# Side-chain replacements in a minibinder against a CheW-like domain

The binder covered a largely nonpolar surface, with a polar and charged edge, on a CheW-like domain-containing protein from a Planctomycetota bacterium. All structures were predicted, and every outcome was inferred from them without measurement.

Target sequence: MLNTVKYFQTKKDQAPKRLLSLGLSGQQIIMLTVGYHDGSIDKMPELINCLTFPIENEANEIIGVVGLTENLKTIIHGDLSTGIFNRLALNVYSKVIISSFLDTLDLLASGVPNAITLFSDDISALKNIDEVTLLRYYDTGLPIALEKAGITVRRNY

Starting 90-residue binder: SLADFLINYLESVVESGDIPLAQLSFLQLHQKARQSDEGAAALKNMTPEQKRRFRRLLRKLRRIFRAAKRRGVKINVPESIYDDLEDAMN

Predicted starting complex, target first:
């Protein structure tokens, strides 16, 4: 997993037009460890021609990858059930926005640093969070789980 | 170079004045050093002048976070991160 993800990072310049279309700065591309699968290796073939975003668990282990196609569709490689995109925000913010992967990218590109994406209903990582805003989130299970955990829930459609 | 990028990035973190964002940005820098061959190489291959500047910025940031913590601001940057970054430059 780690060596393949590192290889994709060496190829990030092979997709500069896609990187610009996301609105992420060059600093964000570097610091989010964005990569590109140019098809030059026989790993994760479903992610060929995708931007790659590694996803970590709470132990900072890479457990999977989100691929973003040129049509802005997401493809998941690996079991992301314990993964959170932009997890480090949980270490420093008491209020976060939970949104889809694409909406989280849009928020980050717009300078909103406390946006995250969950890939499961597991909220154990949110134990120290006071407030969650759910952005364009229509499922009822997550808001109920958050409220049972004592977290203030706001919805923004 | 990536070394110059990381030094300038850390300088912007030191100068930001937004303590939550500074913490996030610093944690991202540490993650880049640990999970990226290019980041690890950039730190290891810094010139002596680049290393002196980077260490100076680390000490300044450490003092900023300690002062913020004394004022009651929540600081969730482990002290071990400074040693990890120092080791990465060696």
């Amino acid at each position: 997993m780690l060596n393949t993800v590192k290889y994709f990072q060496t190829k990030k310049d092979q997709a500069p037009k896609r990187l610009l279309s996301l609105g992420l700065s060059g600093q964000q591309i570097i610091m989010l460890t964005v990569g590109y699968h140019d098809g030059s290796i026989d790993k994760m073939p479903e992610l060929i021609n995708c931007l790659t975003f590694p996803i970590e668990n709470e132990a900072n282990e890479i457990i999977g990858v989100v691929g973003l196609t040129e049509n802005l569709k997401t493809i998941i490689h690996g079991d992301l059930s314990t993964g959170i995109f932009n997890r480090l925000a949980l270490n420093v913010y008491s209020k976060v926005i939970i949104s889809s992967f694409l909406d989280t990218l849009d928020l980050l590109a717009s300078g909103v640093p406390n946006a995250i994406t969950l890939f499961s209903d597991d909220i154990s990582a949110l134990k120290n969070i006071d407030e969650v805003t759910l952005l364009r989130y229509y499922d009822t299970g997550l808001p109920i789980a958050l409220e049972k955990a004592g977290i203030t829930v706001r919805r923004n459609y | 170079s990536l070394a110059d990028f990381l030094i300038n990035y850390l300088e912007s973190v030191v100068e930001s004045g937004d303590i939550p964002l500074a913490q996030l940005s610093f944690l991202q820098l540490h993650q880049k050093a640990r999970q990226s061959d290019e980041g690890a190489a950039a730190l290891k291959n810094m010139t002596p002048e680049q290393k002196r500047r980077f260490r100076r910025l680390l000490r300044k940031l450490r003092r900023i976070f300690r002062a913020a913590k004394r004022r009651g601001v929540k600081i969730n940057v482990p002290e071990s991160i400074y040693d990890d970054l120092e080791d990465a430059m060696n």

The binder's first helix lay against target Q27, I30 and M31. Its second ran from target V92, Y93 and P113, past L88 and M31, to E56, and its third met target K6 and K12. Each mutant was built from and compared with the reference, the best design so far, initially the starting binder.

1. Replacing Q with D at position 28, K with R at 74 and N with R at 76 put the mutant far behind in the prediction. Binder R76 traded a hydrogen bond to the target's N91 backbone for bonds to the V92 and Y93 backbones, R74 stayed unengaged, and the binder shifted. Where Q28 had only grazed the target, D28 pressed against its M31 and L88, possibly a poor setting for a charge.

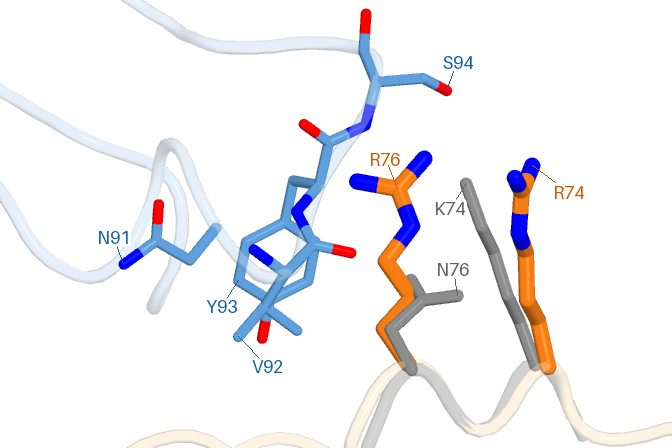
N to R at 76 and K to R at 74 near target N91, V92 and Y93, with the old binder overlaid on the new pose (old side chains gray, new orange, target blue). Each close-up shows one of several predicted models, with close polar atoms joined by dashes; the description keeps to bonds found in a majority of the models.

2. Changing F to H at position 5 and L to M at 21 was expected to hurt considerably. Binder F5 had covered target Q27, I30 and M31, whereas the more polar histidine reached only I30. Binder M21 kept target P113 and added a backbone hydrogen bond with Y93. Neither replacement's effect was isolated.

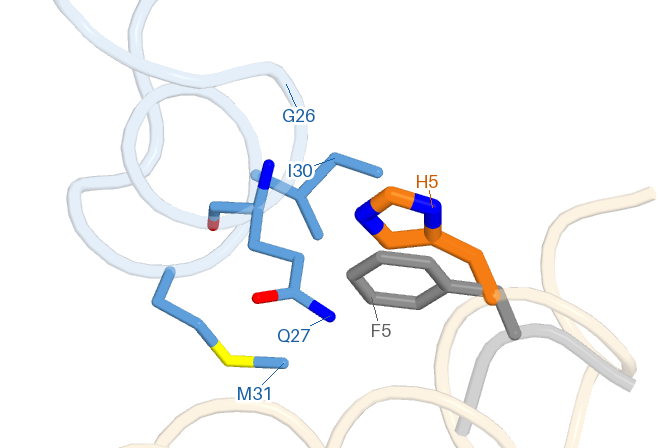
F to H at 5 beside target Q27, I30 and M31.

3. The mutant with L to F at position 2, F to Y at 5 and E to H at 38 came out far behind. Binder F2 settled against target I30, and Y5 hydrogen-bonded to target Q27 while leaving M31. These gains may have been outweighed by losing the salt bridge from binder E38 to target K12.

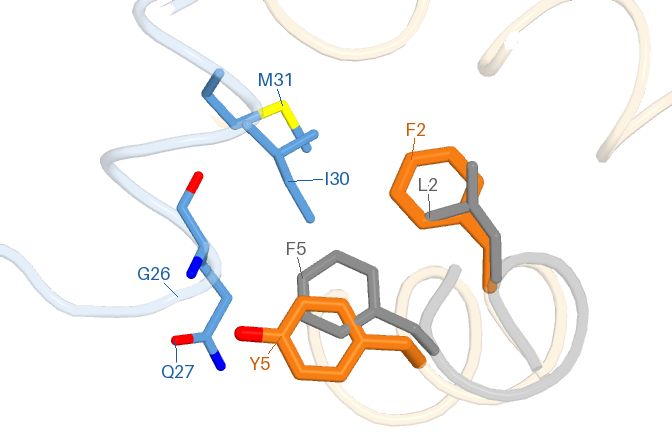
F to Y at 5 and L to F at 2 near target G26, Q27, I30 and M31.

4. Together, L to R at position 21 and Q to R at 23 were expected to hurt. The arginines retained the contacts with target P113 and V92, respectively, but set charges against nonpolar side chains, a plausible cost. Binder L24 also lost target P113, and binder K32 lost target M31.

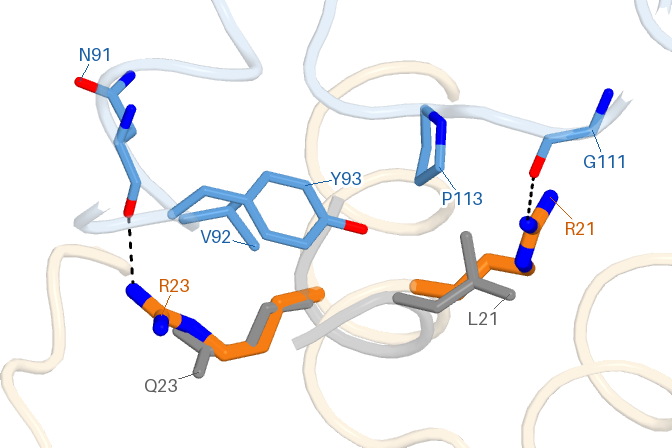
L to R at 21 and Q to R at 23 near target V92, Y93 and P113.

5. With Y to T at position 9 and L to K at 27, the design fell far behind in the prediction. Binder Y9 had rested on target Q27 and M31, and binder L27 on target L88. The mutant could not be placed reliably, perhaps because a short threonine and a charged lysine provided poor hydrophobic cover.

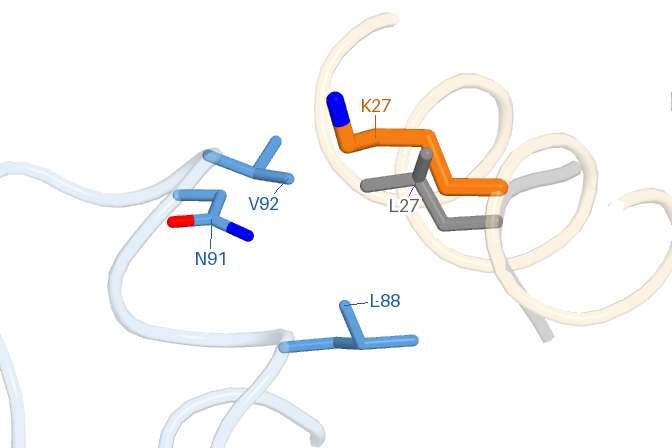
L to K at 27 with target L88, N91 and V92.

6. Pairing F to Y at position 5 with Q to N at 35 left the prediction about level, and the reference stood. Binder Y5 again hydrogen-bonded to target Q27. Binder N35 kept the bond to target E56, touched L2 and I62, and made a backbone hydrogen bond with Q9, while some packing on M31 and P113 disappeared. Tyrosine's apparent tolerance here pointed toward the other replacements in mutant 3.

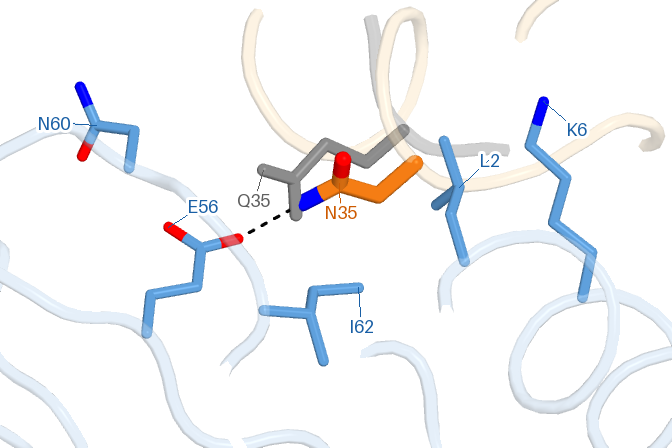
Q to N at 35 among target L2, E56 and I62.

7. Combining Y to W at position 9, L to T at 27 and L to F at 29 was expected to hurt badly. Binder Y9 and L29 had both touched target M31, where larger rings might have crowded, and threonine may have been too short to cover target L88. No dependable binding arrangement emerged to check either idea.

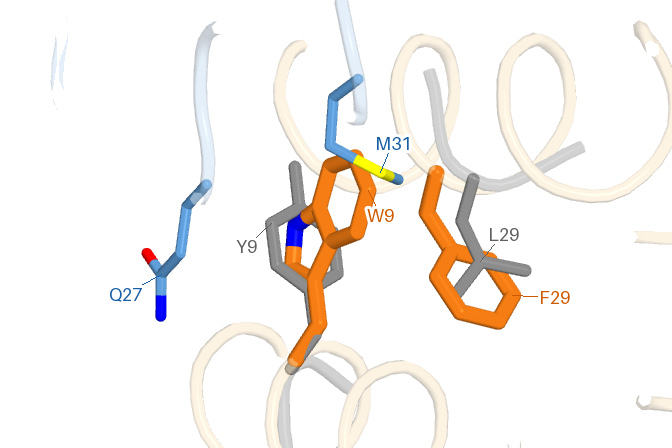
Y to W at 9 and L to F at 29, overlaid on the reference pose near target Q27 and M31.

8. The replacements F to L at position 5 and L to I at 24 came out far behind. Binder L5 lost target M31, as did binder Y9 and K32. Binder I24 kept target L88 but exchanged P113 for A89. Isoleucine branches nearer the backbone than leucine, which may have disturbed how the helix sat.

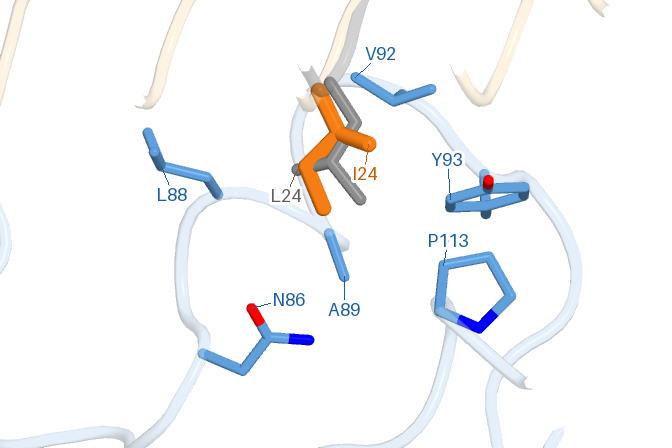
L to I at 24 among target L88, A89, V92 and P113.

9. Changing E to H at position 38 and K to M at 74 was expected to hurt greatly. Binder M74 gained packing on target V92 and Y93, but H38 merely touched target T10 instead of pairing with K12. Mutant 3 had lost the same salt bridge, suggesting that it mattered, although neither mutant isolated it.

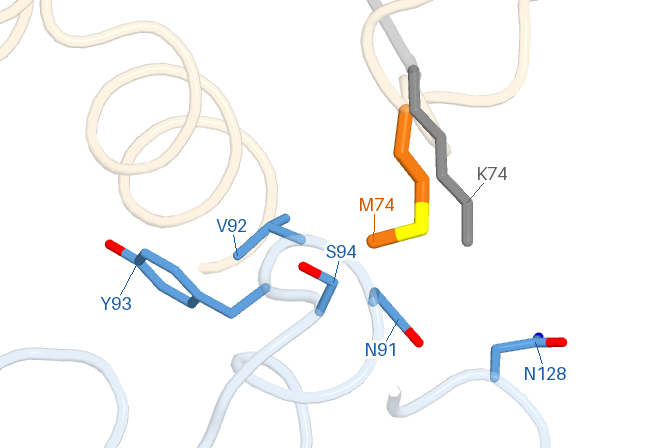
K to M at 74 near target V92 and Y93.

10. With Q to Y at position 23 and Q to R at 31, the mutant came out ahead in the prediction and became the reference. Binder Y23 kept the contact with target V92, now offering a broad ring, and binder L24 also reached that valine. Binder R31 stayed against target L88 and hydrogen-bonded to the M31 backbone in place of E56. Either replacement could have supplied the gain, which came although binder N76 lost its bond to target N91.

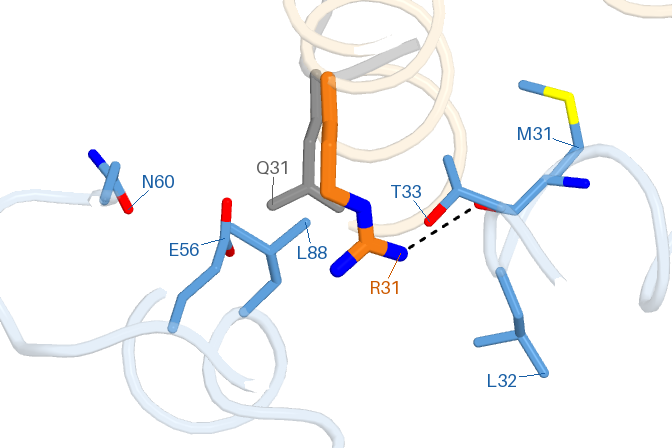
Q to R at 31 among target M31, E56 and L88.

11. Introducing L to M at position 21, L to V at 24 and E to D at 38 put the design far behind the new reference, with no trustworthy placement. Binder L21 had contacted target P113, L24 had covered target L88 and V92, and E38 had paired with target K12. Valine and aspartate preserved the chemistry but may have lacked the reach.

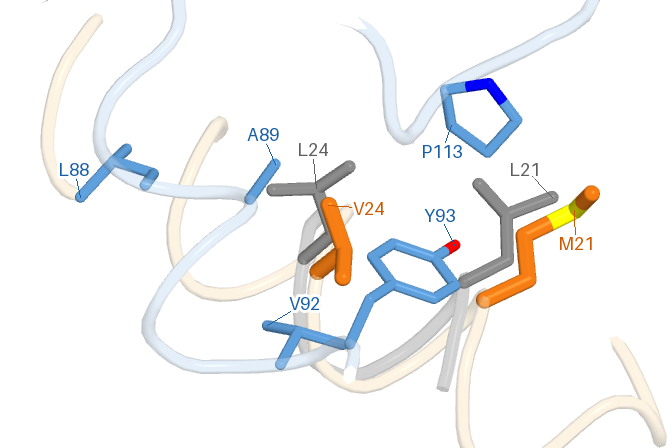
L to V at 24 and L to M at 21, overlaid on the reference pose near target L88, V92 and P113.

12. R to K at position 31 and S to Y at 36 were together expected to hurt severely. The mutant's position on the target was uncertain. Lysine may not have reproduced arginine's hydrogen bond to the target's M31 backbone, or tyrosine may have been too bulky for the binder loop where S36 had bonded to target Q9.

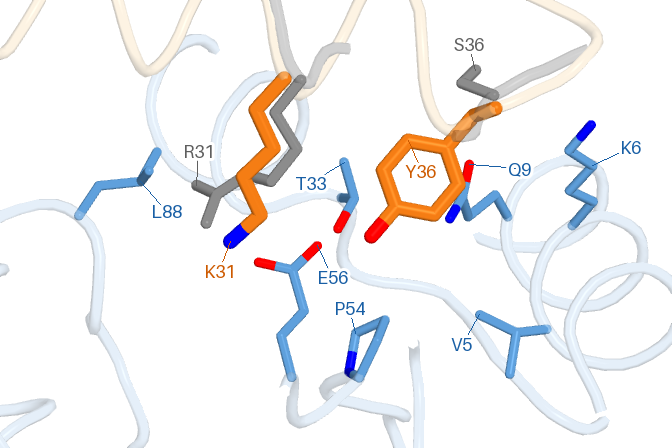
R to K at 31 and S to Y at 36, overlaid on the reference pose near target Q9, E56 and L88.

13. The mutant carrying S to Q at position 25 and Q to Y at 28 came out ahead and replaced the reference. Neither residue at 25 held a steady target contact. Binder Q28 had packed only against target M31, whereas Y28 spanned M31, L32 and L88 and hydrogen-bonded to N86. A ring with a polar tip suited this mixed site and was the likelier source of the gain.

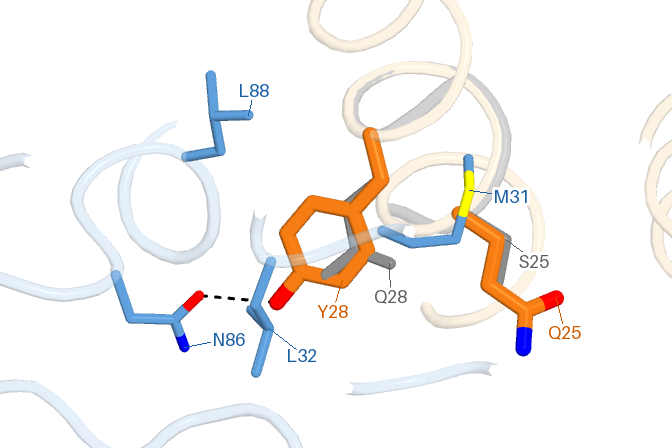
Q to Y at 28 and S to Q at 25 with target M31, L32, N86 and L88.

14. Changing P to K at position 20, K to Y at 32 and K to R at 69 was expected to help, and all three were carried forward. Binder K20 touched target V92 as well as Y93. Binder Y32 gave up lysine's hydrogen bond to the target's I30 backbone but remained on I30 and M31, nonpolar partners that may have preferred a ring. Position 69 stayed off the interface. Binder Q35 and S36 gained hydrogen bonds with target Q9, while binder L29 left target M31 and Q35 lost target N60.

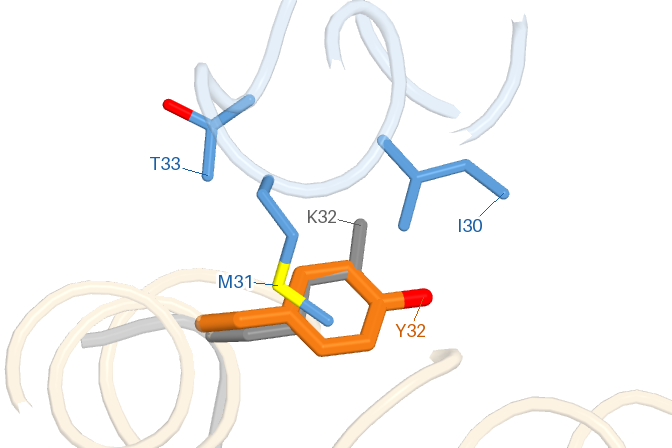
K to Y at 32 beside target I30, M31 and T33.

15. F to L at position 5 with K to H at 20 made little predicted difference, so the reference was retained. Binder H20 kept target V92 and Y93, while L5 held only target I30, losing Q27 and M31. A ring at 5 thus seemed dispensable here, hinting that isoleucine had been the problem in mutant 8, though the backgrounds differed.

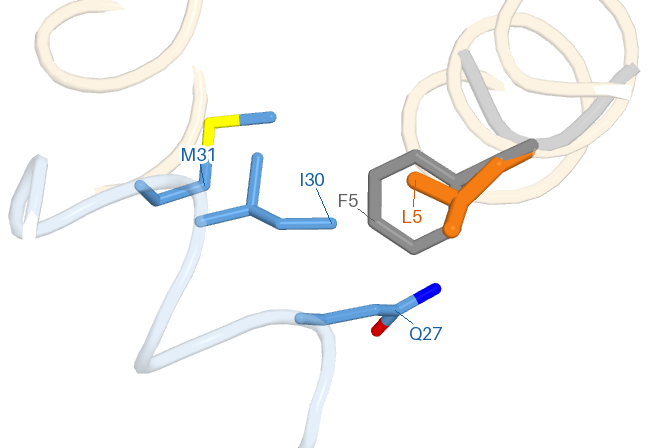
F to L at 5 beside target Q27, I30 and M31.

Mutant 14 was the best design overall and came out far ahead of the start, with a confidently predicted interface. It carried the new residues K20, Y23, Q25, Y28, R31, Y32 and R69.

Final sequence: SLADFLINYLESVVESGDIKLAYLQFLYLHRYARQSDEGAAALKNMTPEQKRRFRRLLRKLRRIFRAARRRGVKINVPESIYDDLEDAMN

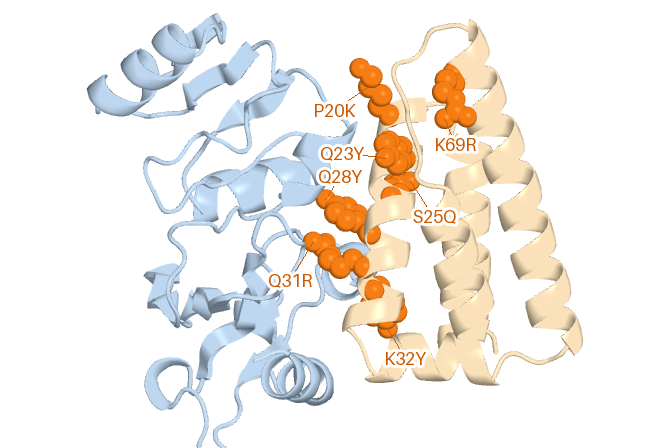
The final complex, with the target pale blue, the binder pale orange and side chains differing from the start as orange spheres.

The predictions favored a binder whose second helix covered the target's nonpolar surface with leucines and tyrosines. Binder L21, L24 and L27 together covered target P113, V92 and L88, while tyrosines sat at 23 against target V92, at 28 across M31, L32 and L88, and at 32 against I30 and M31. On the first helix, binder F5 and Y9 covered target Q27 and M31, although position 5 sometimes tolerated tyrosine or leucine.

Around this core, the favored polar partners were binder R31 and Q35 for target E56, a small S36 for target Q9, and acidic D37 and E38 for target K6 and K12. The predictions disfavored combinations that put charges at binder positions 21, 23, 27 or 28, used side chains branching near the backbone at 24 or 27, or replaced Y9, S36 or E38. Because replacements always came in groups, each of these positional preferences remained an inference.